The target was a bacterial dehydrogenase.

Target sequence: MTDLYPNGFALVIGGSGGVGAAICHELVANNIPVLLTYNSNRERAERLVEALGGSEASVSCEQVTLQDLGTLNHAIDVGLAHHGRLHSVFIATGYDIPQSPISDVTPELWQRVMRSDAEGAFNAIHATLPHLREGGGGSYVHISSAGLLKYPPLDILSVAPKAAIEELIKGVAKEEGINNIRANSIAIGVIETGIFLRLKEQGVFDAAWIEGVKSALPLNRFGQPEEVAKMAVFLASNHAAYTTGQLIPVDGGFGV

Starting binder sequence: GKEEVAKMISMLEEQLARAQEVKKEASESGTDDGRDDAVELWPAIAFVIYVLKEQRKKQAALNS

Backbone model:
């Protein structure tokens, strides 16, 4: 797998849980050194590092608050000191935001969400871009939403920041291609993570949920974290060298 | 038919209410694990809301 990735490390922002954790697992399974970040949940991040610690690939974690460039620059410096080169940046952050009709969204809530989510992704790119250039190129993979393909009611506070980020991804792809830097996003559907599986086992998502899935999803099931992770790791690899500026669905067909 | 759609709506409403309750409890726990759980539940809740809307449109068409 080293011919698919240059020497150095991958930075997985929001790498301690959900899809981010699956990306870390997939990178490690391919012998790619990983620095993952967490904001507040250090214990979850350290459990993941320990779980991955039996592999040949180096795994570590650092605290990053995306609105604090000092924490982000520190994490990047740690990774560079250990591995010499940053070659891949995965942006897999998630946010706890309310579901709301657009008509009920206050200007203050709108401003807070856009500053937190869209600005956070910008800061991640801002801090890492010089290092991708310095290393001779690399790639970004952003975990986005199938809601961009087909708007779910009440989901504007999730979808709007991700729409802004998609234009940012396209811009990076266009402006940095000359520097051997690619940038792509994955529009994910519903992905079965740990708490989702727990609720499913408790009967919260049982027969009615299965029938609902059939009505909305051509593949008649939700996705697994590994299915997103495999696409993300492929998109960042040399096998995707001619793919840039794209929003690629991994959504069970929801968007068609 | 009409009876099947009504049963589906009722089941989806019960499951949505339960999932929203779990998300609210997770958000309000004050813990990092609770906040992470709430983030992970968002897509499933959004999807159930979407399916429920489609079933209600189907019900209205059958009743017209």
């Amino acid at each position: 797998m080293t011919d698919l990735y240059p020497n150095g490390f991958a930075l997985v922002i929001g790498g301690s849980g959900g899809v981010g954790a699956a990306i870390c697992h997939e990178l490690v399974a391919n012998n790619i050194p990983v620095l993952l970040t967490y904001n507040s949940n250090r214990e979850r991040a350290e459990r993941l590092v320990e779980a991955l610690g039996g592999s040949e690939a180096s795994v570590s974690c650092e605290q990053v608050t995306l609105q604090d460039l000092g924490t982000l620059n520190h994490a990047i410096d740690v990774g560079l000191a250990h591995h010499g080169r940053l070659h891949s940046v995965f942006i897999a952050t998630g946010y706890d935001i309310p579901q709301s009709p657009i008509s009920d969204v206050t200007p203050e809530l709108w401003q807070r969400v856009m500053r937190s989510d869209a600005e956070g992704a910008f800061n991640a790119i801002h801090a890492t871009l010089p290092h991708l250039r310095e290393g001779g190129g690399g790639s970004y993979v952003h975990i986005s939403s199938a809601g961009l393909l087909k708007y779910p009611p009440l989901d504007i506070l999730s979808v709007a920041p991700k729409a802004a980020i998609e234009e940012l991804i396209k811009g990076v792809a266009k402006e940095e291609g000359i520097n051997n830097i690619r940038a792509n996003s994955i529009a994910i559907g519903v992905i079965e993570t740990g708490i989702f599986l727990r609720l499913k086992e408790q009967g919260v998502f049982d027969a009615a949920w299965i029938e609902g899935v059939k009505s909305a999803l051509p593949l008649n099931r939700f996705g697994q974290p590994e299915e997103v992770a495999k696409m993300a790791v492929f998109l960042a690899s040399n096998h995707a060298a001619y793919t840039t500026g794209q929003l690629i669905p991994v959504d069970g067909g929801f968007g068609v | 038919g009409k009876e099947e759609v009504a049963k589906m709506i009722s089941m989806l409403e019960e499951q949505l209410a339960r999932a929203q309750e779990v998300k609210k409890e997770a958000s309000e726990s004050g813990t990092d694990d609770g906040r992470d759980d709430a983030v992970e539940l968002w897509p499933a809740i959004a999807f159930v809301i979407y399916v429920l809307k489609e079933q209600r449109k189907k019900q209205a068409a059958l009743n017209s």

All structures and binding outcomes here were predicted from computer-built interfaces, and none was measured.

The first trial made the change A44L in the binder's second helix and came out far ahead of the starting design in the prediction. Ala44 had touched the target's Phe196 and Phe205. Leucine kept both and also reached Val190 and Phe222, which suggests that it filled a hydrophobic pocket too deep for a methyl group. Elsewhere, binder Glu40 gained a hydrogen bond to the backbone of target Gly18, and binder Tyr50 met target Pro152. This variant became the parent sequence, the best so far and the basis for further changes.

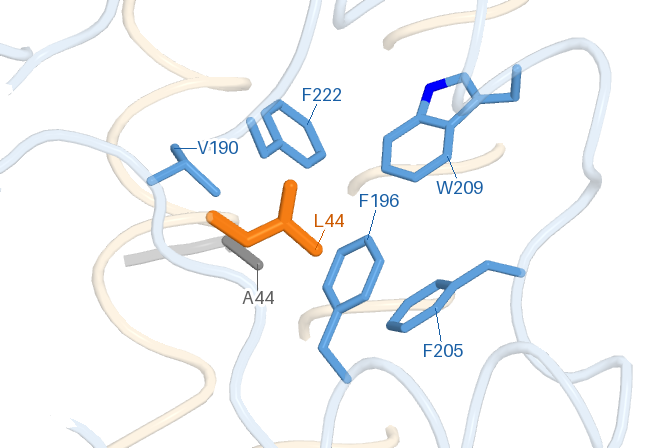
A44L among target Val190, Phe196, Phe205 and Phe222, with the old side chain in gray, the new one in orange and the target's residues in blue. In every panel, a dashed line is a polar contact in that particular model; only those that persist from model to model count as bonds in the text.

Trial 2 paired I45A with Y50F and ranked far worse than the parent sequence. Binder Ile45 had rested on target Gln99, and binder Tyr50 on target Lys150, Pro152, Pro153 and Phe254. The variant could not be placed reliably on the target. Losing either the isoleucine's bulk or the tyrosine's hydroxyl may have been responsible, and neither change was kept.

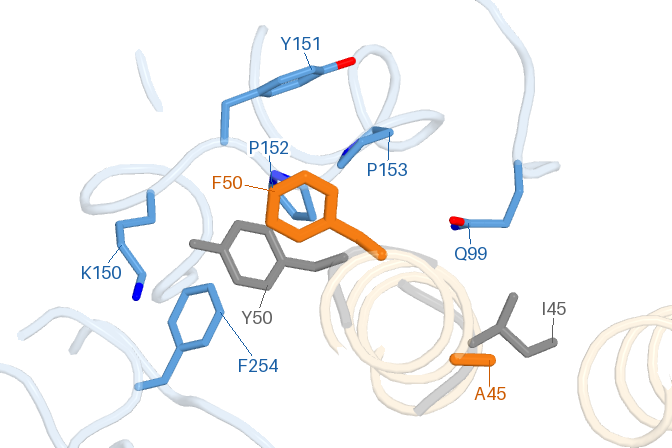
I45A and Y50F with target Gln99, Lys150, Pro152, Pro153 and Phe254.

With L12P, trial 3 fell far behind in the prediction. Binder Leu12 had only grazed target Trp209 and Val213, so little direct contact was at stake, yet no dependable bound structure emerged. Proline lacks the backbone hydrogen that helical hydrogen bonds require, and it probably disrupted the binder's first helix. Leucine stayed.

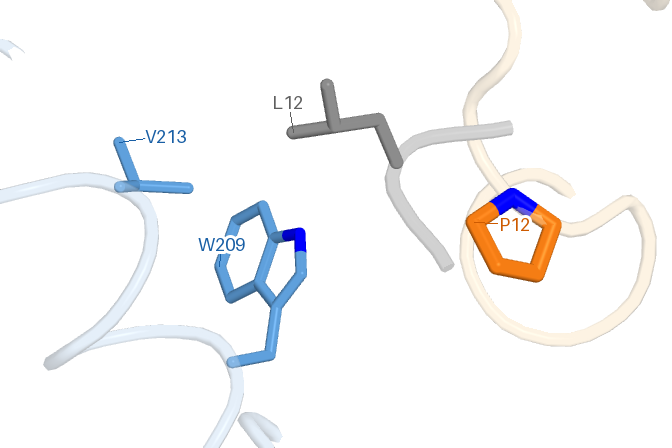
L12P overlaid on the parent's pose, near target Trp209 and Val213.

Trial 4 combined D32Q and D37V and ranked about level with the parent sequence, which was retained. Binder Gln32 reproduced the aspartate's contacts with target Ser40 and Asn41. Binder Val37 still touched target Ile195 but gave up the salt bridge to Arg198. The binder's Asp33 took over that bridge while losing its hydrogen bond to target Asn41, so a nearby acid may have compensated.

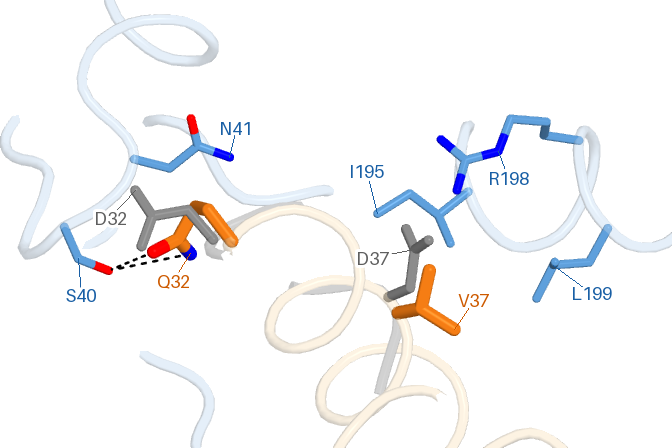
D32Q and D37V beside target Ser40, Asn41, Ile195 and Arg198.

V39K and I49M, made together in trial 5, ranked worse and were dropped. Binder Lys39 lay along target Gly94, Tyr95 and Asp96 as valine had, without forming a salt bridge. Binder Met49 kept target Leu154 but lost Pro153. Contacts also shifted elsewhere, including the loss of a hydrogen bond from binder Lys23 to the backbone of target Ile97. Either longer side chain might have fitted less neatly than its compact, branched predecessor.

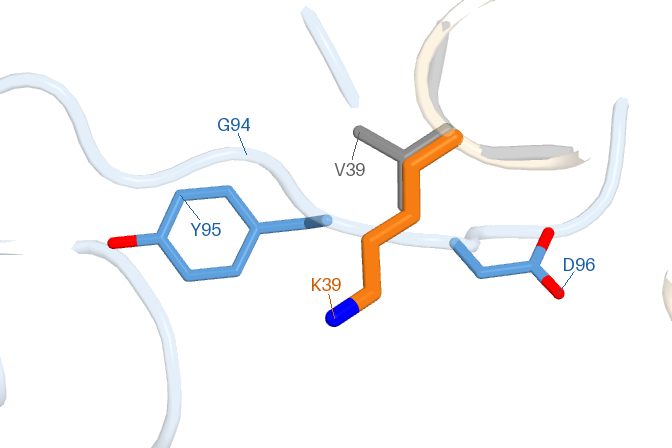
V39K against target Gly94, Tyr95 and Asp96.

In trial 6, E40M came out behind in the prediction. Binder Glu40 had formed a salt bridge with target Arg44 and hydrogen bonds with target Thr193 and the Gly18 backbone. Methionine lay against the target's Gly18, Thr193 and Ile195 but replaced none of those polar interactions. The site appeared to favor a carboxylate over nonpolar bulk, and glutamate remained.

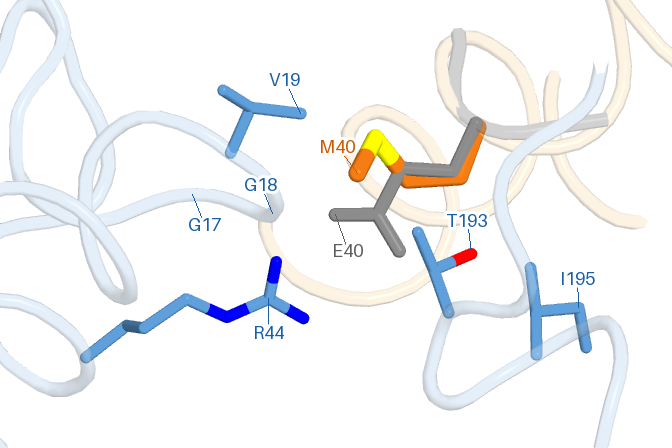
E40M near target Gly18, Arg44, Thr193 and Ile195.

Trial 7 introduced L44V and A46Y, and the pair ranked far worse. Binder Val44 kept target Phe196 and Phe205 and touched Trp209, but fell short of Val190 and Phe222, just as alanine had. Binder Tyr46 added target Phe254 to the existing contact with Pro152. An underfilled pocket would agree with the first trial, although the large tyrosine could also have been costly. Both changes were set aside.

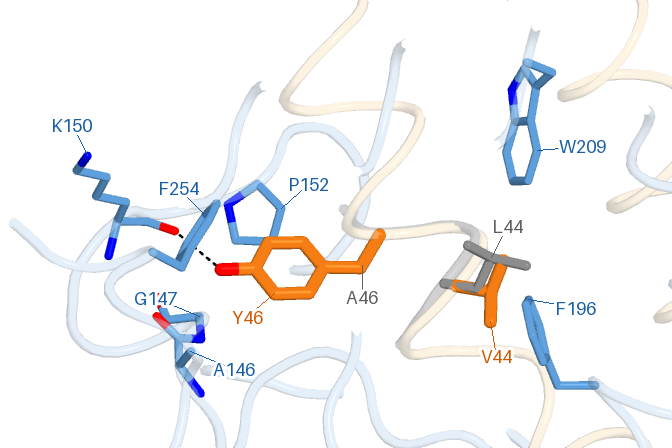
L44V and A46Y with target Pro152, Phe196, Trp209 and Phe254.

The prediction put trial 8, A38G with V51L, far behind the parent sequence. Binder Ala38 had touched target Asp96, and binder Val51 had touched target Ala216. Glycine tends to loosen a helix, and leucine needs more room than valine, but the variant's placement was too uncertain to support either explanation. Neither change went forward.

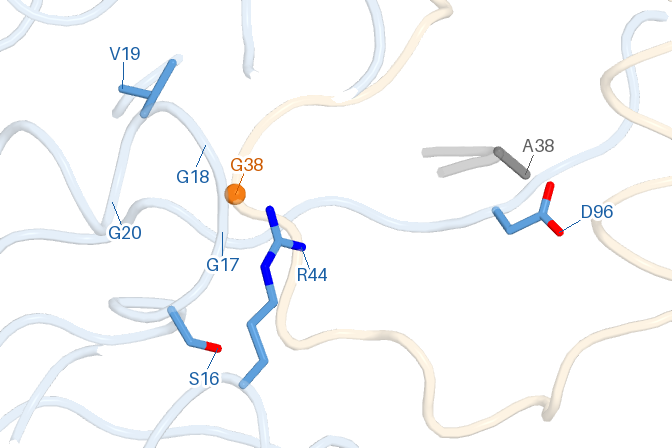
A38G superimposed on the parent's pose, with target Gly18, Arg44 and Asp96.

Trial 9, L41D, ranked far worse and was discarded. Binder Leu41 had sat against target Ile195 and Leu199, a nonpolar patch on a helix. With aspartate, the model found no convincing way to seat the binder. Burying a carboxylate there would strip away its water without offering a polar partner, which was the likely penalty.

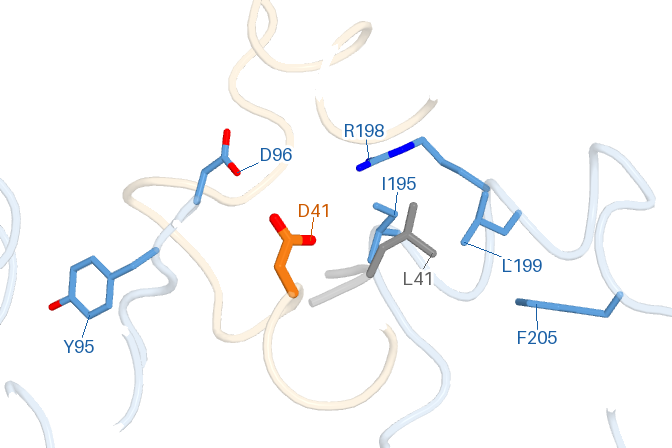
L41D near target Ile195, Arg198 and Leu199.

A46F and F47L left trial 10 far behind in the prediction. Binder Ala46 had touched target Pro152, while binder Phe47 had spread across target Val190, Val213, Leu217, Phe222 and Phe254. The new complex was too uncertain to interpret. Leucine may have underfilled that broad hydrophobic site, or a ring at binder position 46 may have crowded its neighbors. The parent sequence stood.

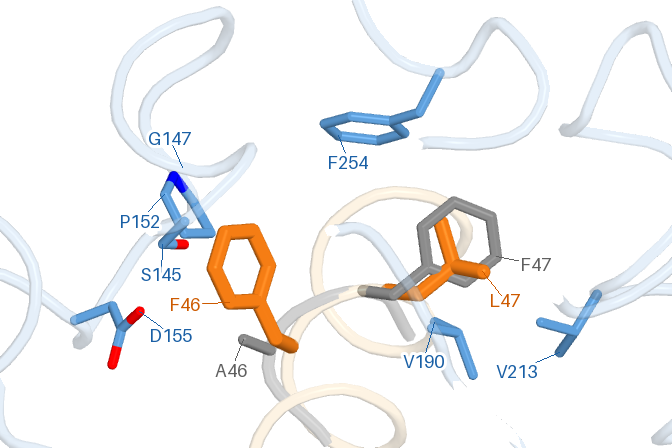
A46F and F47L among target Pro152, Val190, Val213 and Phe254.

Trial 11 joined Q15N to D33Y and ranked far worse. Binder Gln15 had leaned on target Trp209, and binder Asp33 had hydrogen-bonded to target Asn41. Asparagine is shorter than glutamine and less suited to helices, while tyrosine put a bulky ring in place of a small acid. Without a trustworthy bound structure the cause stayed unresolved, and both changes were left out.

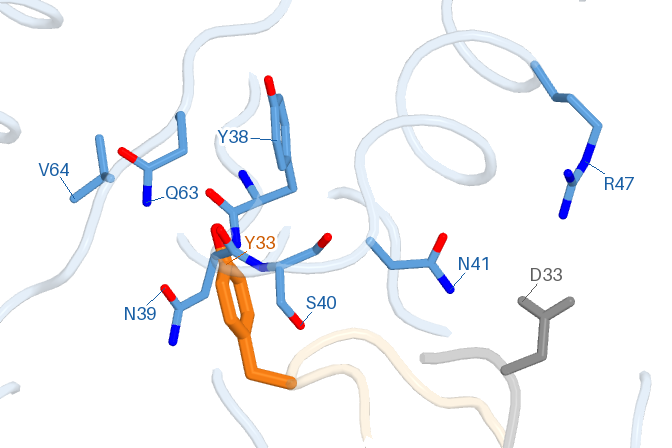
D33Y laid onto the parent's pose, beside target Ser40, Asn41 and Arg47.

In trial 12, W42Q came out ahead in the prediction. Binder Trp42 had contacted target Ile97, Pro98, Gln99, Asp155 and Ser158, with a hydrogen bond to Asp155. Glutamine retained only the Ile97 contact, so the contacts alone did not explain the gain. Perhaps this fairly polar site accommodated a flexible amide more easily than a large, rigid ring. W42Q joined A44L in the parent sequence.

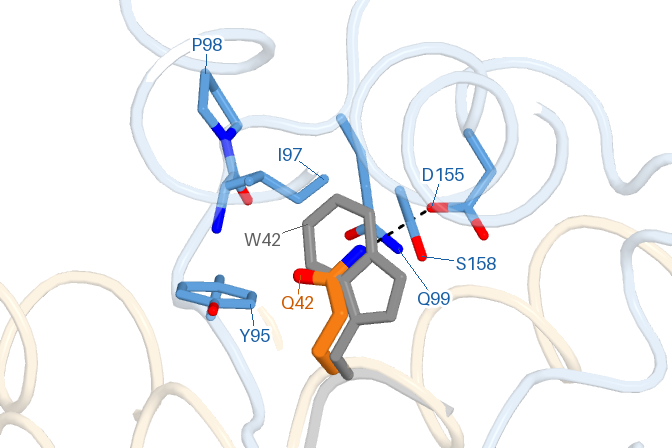
W42Q with target Ile97, Pro98, Gln99, Asp155 and Ser158.

Trial 13 made Q42D at the same position and ranked worse. Binder Asp42 traded the contact with target Ile97 for a hydrogen bond to Gln99, but brought its negative charge close to target Asp96. Binder Ala38 also lost touch with Asp96. Repulsion between the acids plausibly outweighed the new bond, and glutamine was kept.

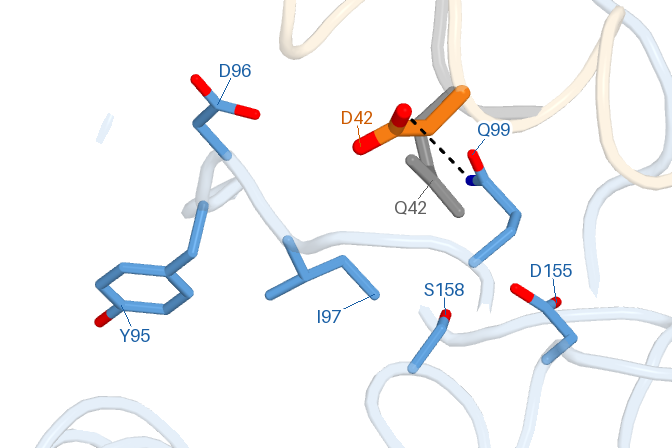
Q42D near target Asp96, Ile97 and Gln99.

D32A and Q42N, in trial 14, left the ranking essentially unchanged and were not adopted. Binder Ala32 lost the hydrogen bond to target Ser40 but still touched Asn41. Binder Asn42 hydrogen-bonded to target Gln99 and the Tyr95 backbone. Since asparagine is about the size of aspartate, the result pointed to charge as the trouble in the previous trial, though the accompanying change blurred the comparison.

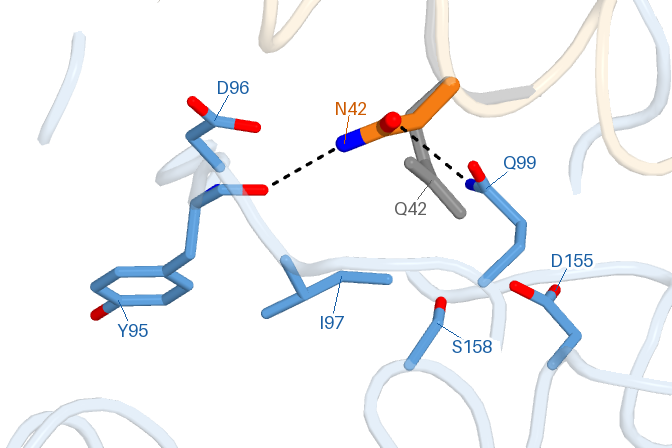
Q42N beside target Tyr95, Asp96 and Gln99.

Trial 15, E14K, came out roughly even with the parent sequence. Neither glutamate nor lysine at this position in the binder's first helix made a lasting contact with the target, which probably explained why even a charge reversal mattered so little. Glutamate stayed.

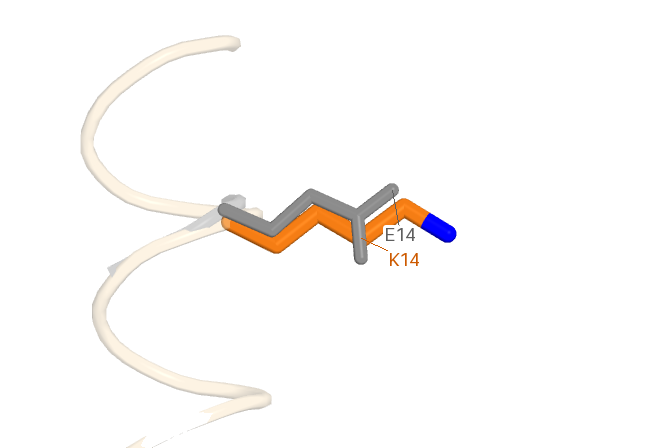
E14K, with no target residue near enough to be drawn.

With S27R, trial 16 ranked about the same as the parent sequence. The hydrogen bond from binder Ser27 to target Asp96 became a salt bridge from arginine. The cost of ordering a long side chain and displacing water may have cancelled the added attraction. The change was not carried forward.

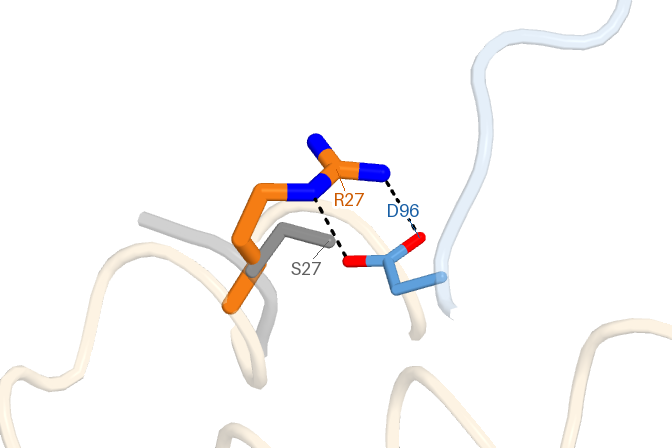
S27R next to target Asp96.

L44E put trial 17 behind in the prediction. In the parent sequence, binder Leu44 had contacted target Val190, Phe196, Phe205, Trp209 and Phe222. Glutamate touched only Phe196, and binder Ala46 lost target Pro152. Together with the alanine and valine variants, this suggested that the pocket needed both reach and nonpolar character. Leucine was retained.

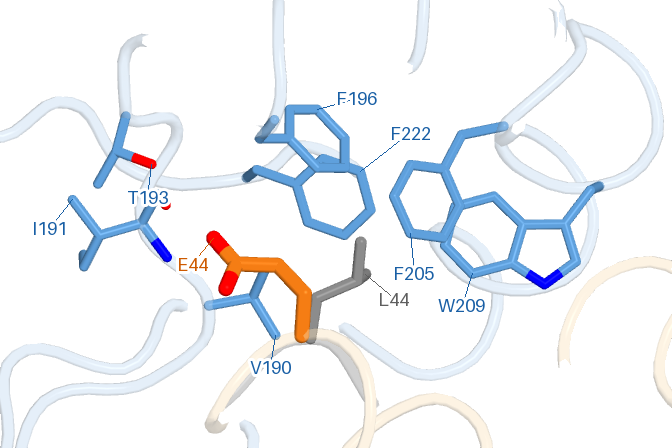
L44E among target Val190, Phe196, Phe205, Trp209 and Phe222.

Trial 18 combined A19L and I49T and ranked better. Binder Ala19 had scarcely reached target Phe205, whereas leucine settled against both Phe205 and Trp209. Binder Thr49 kept target Pro153, lost Leu154 and formed a hydrogen bond to Gln99. Binder Gln20 also bonded to target Gln99, and binder Phe47 gained target Ala216. Fuller hydrophobic packing, better polar pairing or both could have helped, and the changes were kept together.

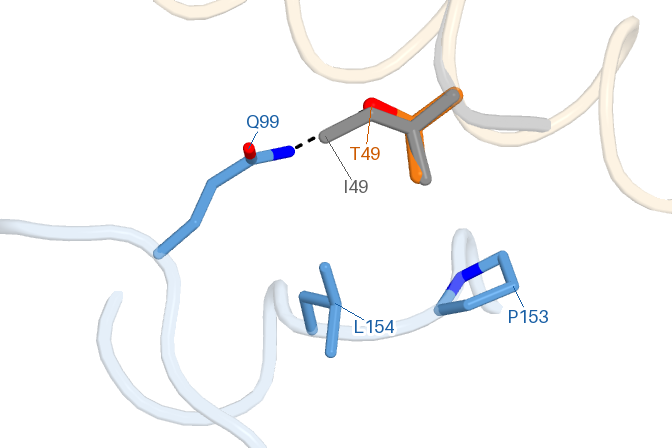
I49T with target Gln99, Pro153 and Leu154.

The best design overall carried A19L, W42Q, A44L and I49T, and it came out far ahead of the starting design in the prediction.

Final binder sequence: GKEEVAKMISMLEEQLARLQEVKKEASESGTDDGRDDAVELQPLIAFVTYVLKEQRKKQAALNS

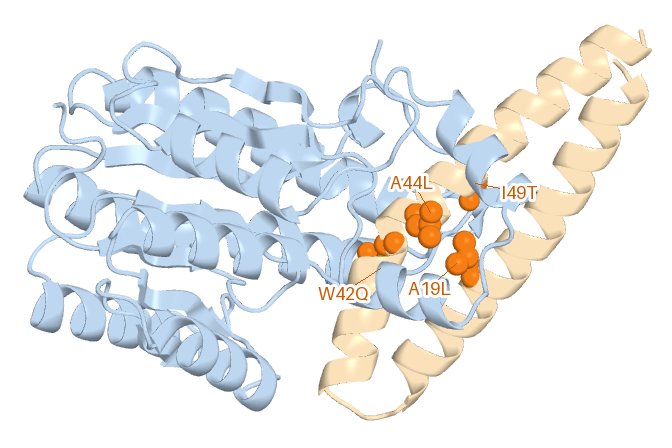
The whole final complex, with the target in pale blue, the binder in pale orange and the side chains changed by A19L, W42Q, A44L and I49T as orange spheres.

Taken together, the predictions favored a binder whose second helix filled the target's hydrophobic surface. The clearest cases were binder Leu44, reaching target Val190 and Phe222, and binder Leu41, against target Ile195. The best design also placed aromatic Phe47 and Tyr50 against target Phe254, and Leu19 against target Phe205 and Trp209, although these binder positions were changed only in paired trials.

At the polar sites, the predictions favored an acid at binder position 40, facing target Arg44 and Thr193, and a neutral amide at position 42, near target Asp96. Threonine at binder position 49 offered a plausible partner for target Gln99. Binder positions 14, 27, 32 and 37 appeared tolerant of the changes tried.

The predictions argued against acids at binder positions 41, 42 and 44, a side chain as small as alanine at 44, and proline within the first helix. Large rings at binder position 46 also deserved caution, since both variants carrying one ranked far worse, though each included another change.